Q: The target is a putative restriction endonuclease domain-containing protein from Kribbella, possibly just one domain of it.

Its sequence: MEVVHTLQPGAFTLADLDELPDDGMRYELVDGQLLVTPAPLAIHQRVAGHLFVRLLDGCPEDLEVFFAPFDFRPSKQRSLQPDLLVCRAEDVRPKGVEFCPLLLAVEILSPSTRMTDLLLKRGLYEEAGVTSYWLIDPEAETLTALELVDGVYLERAAVKAGETFRADLPFPVEISPSELVQKVNRSAG

The starting minibinder, 65 residues long: MKEIYKVQLPEGAKFESVKQINGRLLVFYRRDDGLYAVKIPKPANPLPIVIVDVDGKEVVVELED

Predicted starting complex, target first:
Amino acid sequence: MEVVHTLQPGAFTLADLDELPDDGMRYELVDGQLLVTPAPLAIHQRVAGHLFVRLLDGCPEDLEVFFAPFDFRPSKQRSLQPDLLVCRAEDVRPKGVEFCPLLLAVEILSPSTRMTDLLLKRGLYEEAGVTSYWLIDPEAETLTALELVDGVYLERAAVKAGETFRADLPFPVEISPSELVQKVNRSAG
Amino acid sequence: MKEIYKVQLPEGAKFESVKQINGRLLVFYRRDDGLYAVKIPKPANPLPIVIVDVDGKEVVVELED
């Protein structure tokens, strides 16, 4: 006896996401579909850590800085884990930020990540009203900063290796992409 | 008695695998912008046959215990 079930794409829910095992993969929800990303490399973690320190040092009292894994859930159909984020302190919940826009999302490109792979995230953060979106390429030592203007991301800066980005949003902070990738020189300290 | 789950993937997707995770079957597929999964409801018993359809082309996946 044969029973045939036809499945519609988009059946995955936040509850389904919360039940997934901790197997070292990053799981994100995009309109019923599960996006799967492998664990980051050491260079990715170095950049994230250095950037976290820079953001934390400058962070005003009413804002908070987090790093992945930490959920940003702009809707019941979307759960994302930006490598770093800045949000209003009042919007923080124990498991993430829900139904409120972020002030900043940061994605740090892996050696295998292409701009095509990140175009999806650009659209998702734009639709979620995330004010600033930074893309950091550790290999090229670059930072691209996008800012939301009338609902659309526009390029605020394209920072090359050896240059310094002087951000005004989410708050005044200076970021040198080349310094983010360097091993910390303890004797300078 | 085997149940058959027919899954329509988005245009241009490339089927990758079917995996069992936490008692659920997930169908993994790749698009230009990443690796994705959709779920199959928990089958009654035995493990189902999964037919994955991309642009009218079907792939039959028979799962083993």
């Amino acid at each position: 006896m044969e029973v045939v079930h036809t499945l519609q794409p988009g059946a995955f829910t936040l509850a389904d996401l919360d039940e997934l095992p901790d197997d070292g993969m990053r799981y994100e929800l995009v309109d019923g579909q599960l996006l799967v990303t492998p664990a980051p490399l050491a260079i990715h973690q170095r950049v994230a850590g250095h950037l976290f320190v820079r953001l934390l040092d400058g962070c005003p009292e009413d804002l908070e800085v987090f790093f992945a894994p930490f959920d940003f859930r702009p809707s019941k159909q979307r759960s994302l884990q930006p490598d770093l984020l800045v949000c209003r302190a009042e919007d923080v919940r124990p498991k993430g930020v829900e139904f409120c826009p972020l002030l900043l999302a940061v994605e740090i490109l892996s050696p295998s990540t292409r701009m095509t792979d990140l175009l999806l995230k650009r659209g998702l953060y734009e639709e979620a009203g995330v004010t600033s979106y930074w893309l950091i390429d550790p290999e090229a030592e670059t930072l691209t900063a996008l800012e939301l203007v009338d609902g659309v991301y526009l390029e605020r800066a394209a920072v090359k290796a050896g240059e310094t980005f002087r951000a005004d949003l989410p708050f005044p902070v200076e970021i040198s992409p080349s310094e983010l990738v360097q091993k910390v020189n303890r004797s300078a300290g | 008695m085997k149940e058959i789950y027919k899954v329509q993937l988005p245009e241009g997707a490339k089927f990758e695998s079917v995996k069992q995770i936490n008692g659920r079957l997930l169908v993994f597929y790749r698009r230009d912008d990443g690796l994705y999964a959709v779920k199959i409801p928990k089958p009654a018993n035995p493990l189902p046959i999964v037919i994955v359809d991309v642009d009218g082309k079907e792939v039959v996946v028979e799962l083993e215990d």

Where do they meet?

A: The binder pairs its first strand with target V3 to L7 and its fourth with target L34 to V36, and also covers target F12, D16 and E19. Every structure and outcome here is a computational prediction, with no assay behind it.

Q: Each step is compared with the reference, the best design so far. Binder loop residue D33 grazes target L35, T116 and L120. Is D33->Y predicted to retain less affinity?

A: No, about the same, so the reference stays. The variant cannot be placed reliably, leaving its contacts unknown.

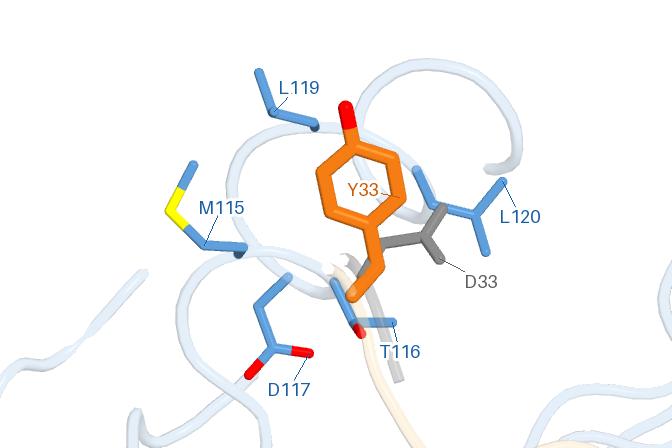
D33->Y near target M115, T116 and L120, with the old side chain gray, the new one orange and target residues blue. Here and below, any dashes link polar atoms that lie close in one sampled model; a bond that most other predictions lack is treated as absent in the text.

Q: Binder Y36, on strand 4, rests against target Q33 and L35. Is D33->K/Y36->I affinity-enhancing, reducing or neutral?

A: Reducing, by prediction. No dependable pose emerges, and neither swap can be blamed alone.

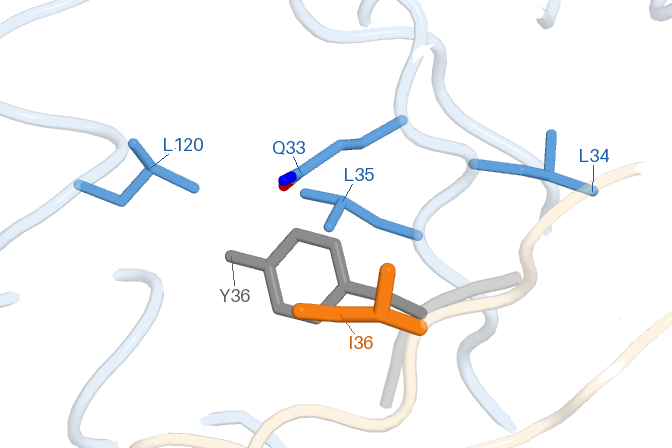
Y36->I beside target Q33, L35 and L120.

Q: Binder L35 touches target V36 and hydrogen-bonds to it, backbone to backbone. Say we make D33->W/L35->Y: gain, loss or no real change?

A: No real change is predicted. W33 reaches target M115 and L119 without evident benefit, while Y35 keeps both interactions of the leucine.

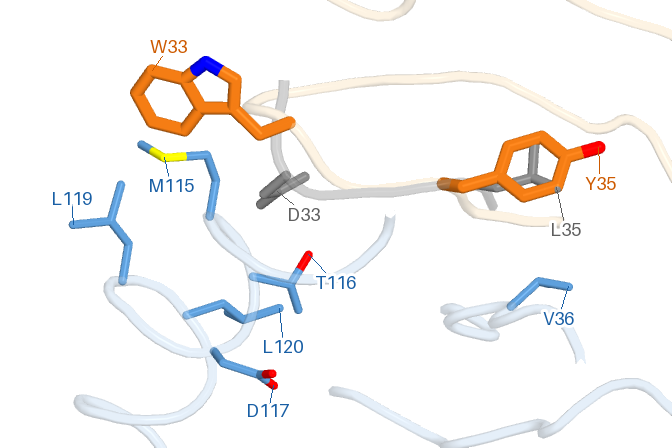
D33->W/L35->Y with target V36, M115 and L119.

Q: Would Y36->F, removing the hydroxyl from the ring against target Q33 and L35, be expected to raise or lower binding?

A: Raise it, most likely, and this becomes the reference. F36 keeps both contacts and adds target L120, which probably suits a less polar ring. Binder Q8 also gains a backbone hydrogen bond with target L7.

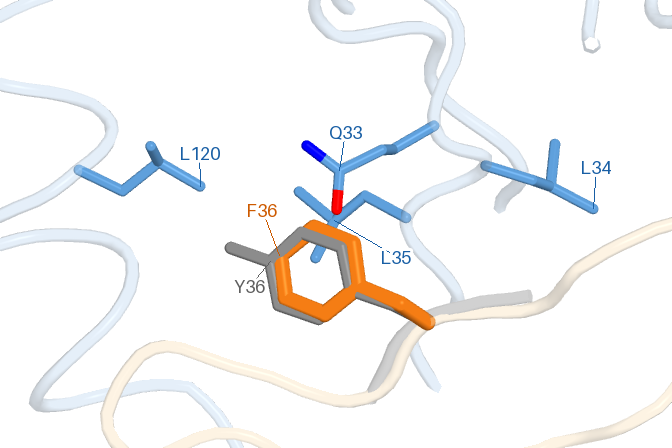
Y36->F among target Q33, L35 and L120.

Q: Binder R31, on strand 3, hydrogen-bonds to target Q33. Does R31->P retain less affinity?

A: Yes, far less is predicted, with no trustworthy pose. Proline cannot donate a hydrogen bond and may also distort the strand.

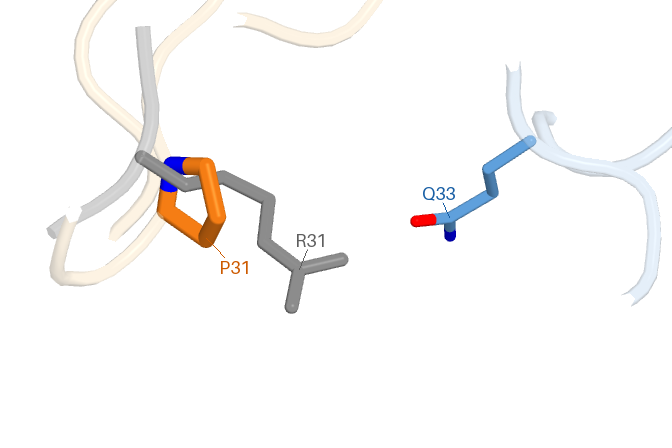
R31->P beside target Q33.

Q: Binder F36 lies against target Q33, L35 and L120. How would you categorise F36->Q?

A: As strongly affinity-reducing in the model. The binder's placement is uncertain, but a polar amide is presumably a poor substitute for a ring beside two leucines.

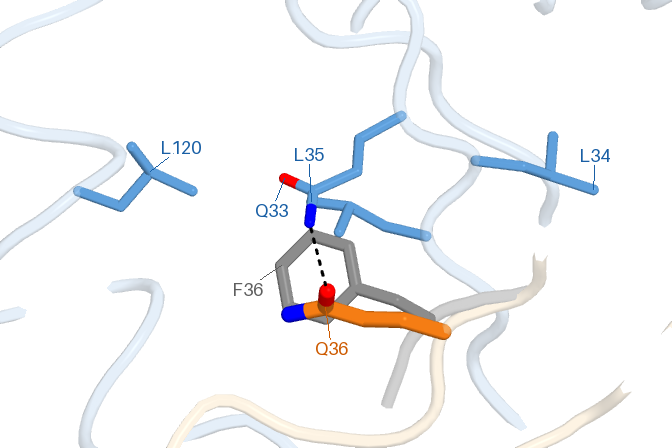
F36->Q with target Q33, L35 and L120.

Q: Binder K39, on strand 4, touches target F12 and forms a salt bridge with target D16. Say we combine F36->Y/K39->P: gain, loss or neither?

A: A predicted gain, and the new reference. Y36 meets target Q33, L34 and L35 but not L120. P39 gives up the salt bridge and nestles against target F12, L20 and L34. This design differs from the start only by P39, suggesting that its compact nonpolar ring suits that hydrophobic patch.

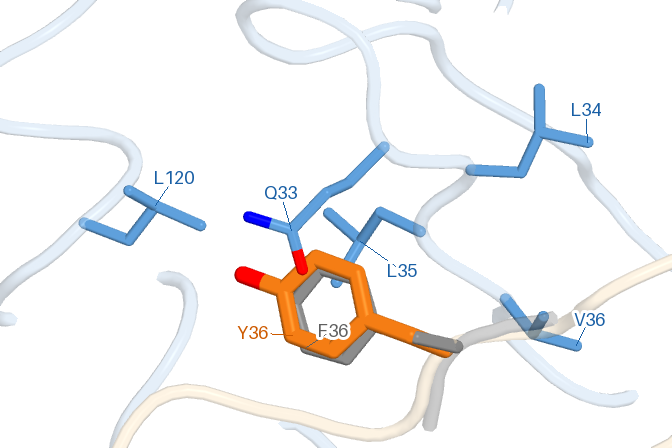
F36->Y near target Q33, L34 and L35.

Q: Binder R24, on strand 3, now only brushes target E19 and L20, and loop residue I40 skims target L7. Should R24->V/I40->V raise or lower binding?

A: Lower it, the prediction says. V24 meets target P21 and V40 meets target L7, but binder K2 loses its backbone bonds to target M1 and V3. That fraying, or losing a positive charge near acidic target residues, may be responsible.

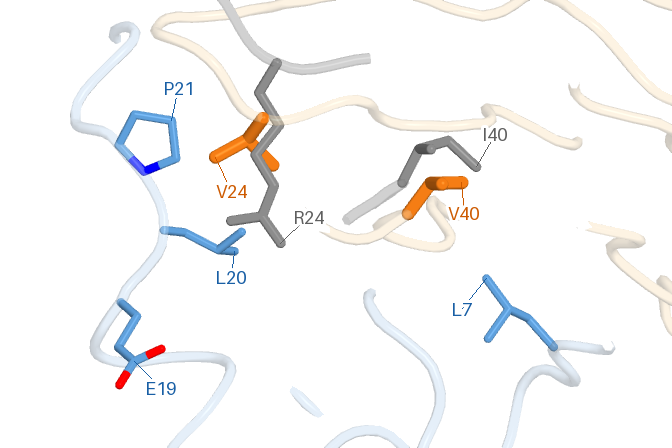
R24->V/I40->V with target L7, E19 and P21.

Q: Binder V7, on strand 1, contacts target L7, and L26, on strand 3, contacts target Y27. Does V7->Y/L26->V retain less affinity?

A: No, it is predicted to hold more, and both swaps carry forward. Y7 stays on target L7, while V26 meets target F12. Binder R24 regains a salt bridge with target D16, and binder N22 and P39 hydrogen-bond to the backbone of target E19 and G10, respectively. The smaller valine may let this face settle closer, though neither swap is isolated.

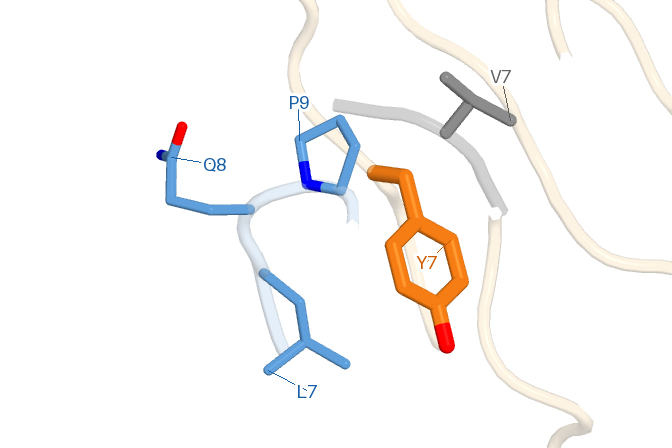
V7->Y alongside target L7, Q8 and P9.

Q: Binder E3 lightly touches target V3 and H5, and V26 sits on target F12. Which category fits E3->G/V26->R?

A: Affinity-reducing, as computed. G3 makes little contact and R26 still reaches target F12, but binder I21 and N22 lose their hold on target P21 and E19. Arginine may be too long and polar here, and glycine may loosen strand 1.

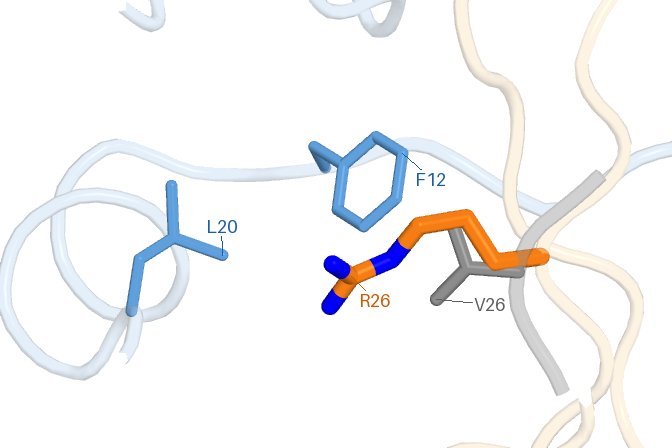
V26->R near target F12 and L20.

Q: Say R24->L/V26->F replaces the binder's partners for target D16 and F12. Gain, loss or no real change?

A: A large predicted loss. F26 touches target F12 and L20, but L24 finds no stable partner. The missing salt bridge plausibly matters, as might extra bulk at binder position 26.

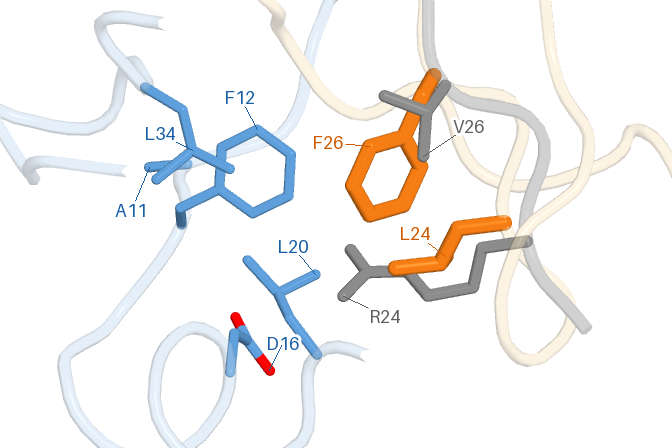
R24->L/V26->F with target F12, D16 and L20.

Q: Binder I4 touches target E2 and V4 and pairs with the backbone of target V3 and H5. Binder Y5 leans on that histidine. Would I4->V/Y5->H raise or lower binding?

A: Neither is expected. The new valine drops the contact with target V4, while the new histidine touches target H5 and L7. Backbone pairing survives, which may explain the tolerance.

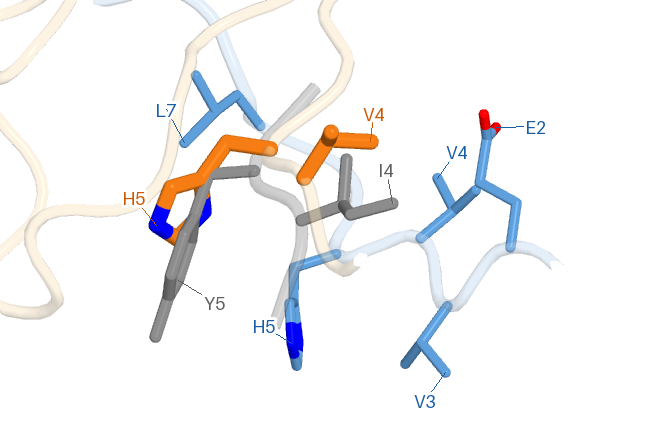
I4->V/Y5->H opposite target E2, V4, H5 and L7.

Q: With binder Y5 on target H5 and loop residue D32 grazing target M115, does Y5->F/D32->E retain less affinity?

A: No, predicted affinity is about the same, as are the contacts. The tyrosine hydroxyl appears dispensable, and the longer acid stays peripheral.

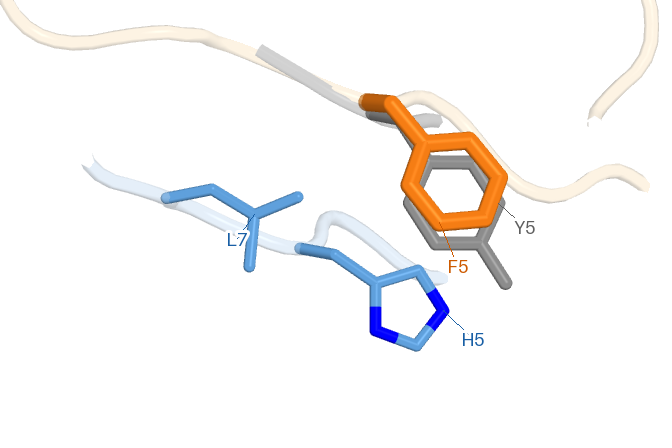
Y5->F beside target H5 and L7.

Q: Binder K6 touches target V4 and pairs with target H5 and L7, while binder L35 pairs with target V36. How does K6->V/L35->W classify?

A: Affinity-neutral in the prediction. Those interactions persist, and W35 adds target M25 and P38. Both positions probably contribute largely through their backbones.

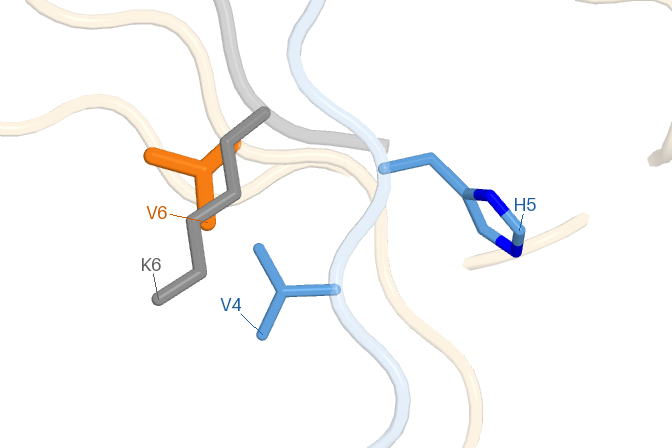
K6->V next to target V4 and H5.

Q: Binder Y36 contacts target Q33 and L35, while loop residue V54 has no lasting target contact. Suppose we make Y36->F/V54->P: gain, loss or neither?

A: A computed gain, giving a new reference. F36 again adds target L120, which binder D33 now contacts too. P54 remains off the interface. Phenylalanine is the likelier cause, having helped alone earlier.

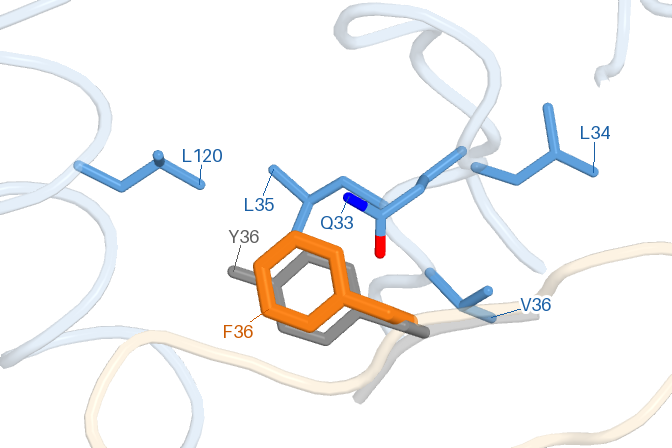
Y36->F against target Q33, L35 and L120.

Q: Binder D32 skims target M115, and binder L35 still pairs with target V36. Would D32->H/L35->K be expected to raise or lower binding?

A: Neither, most likely, so the reference stands. H32 only brushes target M115 and L119, and K35 preserves the pairing, which seems indifferent to this side chain.

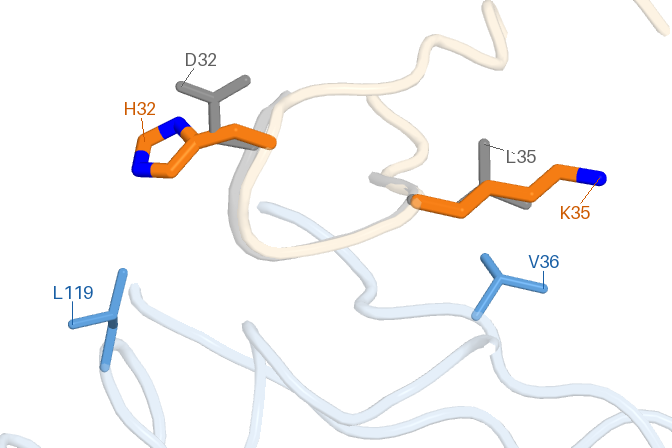
D32->H/L35->K with target V36 and L119.

Q: Which design comes out best?

A: The one carrying V7->Y/L26->V/Y36->F/K39->P/V54->P. It is predicted to bind far better than the start, with a confidently modelled interface.

Its sequence: MKEIYKYQLPEGAKFESVKQINGRLVVFYRRDDGLFAVPIPKPANPLPIVIVDPDGKEVVVELED

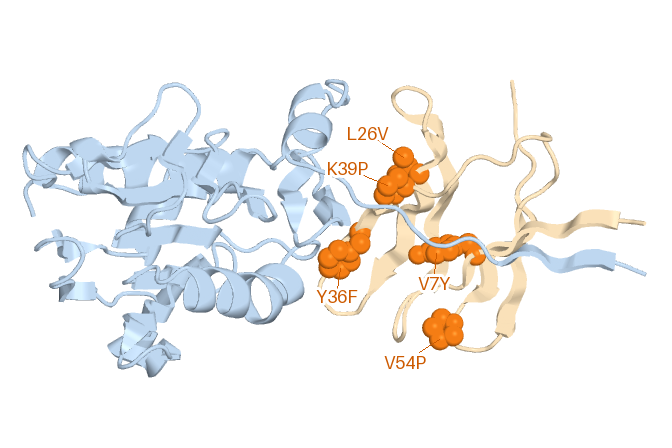
The final complex, with the target pale blue, the binder pale orange and side chains that differ from the start as orange spheres.

Q: What does this target want from a binder?

A: The predictions favor backbone pairing through binder strands 1 and 4, supported by nonpolar packing. The clearest preferences are phenylalanine at binder position 36, against target L35 and L120, and proline at 39, against target F12. Evidence from combined swaps also favors a small hydrophobic residue at 26, tyrosine at 7 beside target L7 and P9, and arginine at 24 facing target D16.

Binder positions 4, 5, 6, 32 and 35 tolerate the swaps tried, and aromatics at 33 bring no evident benefit. The predictions disfavor proline at 31 and glutamine at 36 and, less certainly, isoleucine at 36, glycine at 3, bulky residues at 26 and nonpolar ones at 24.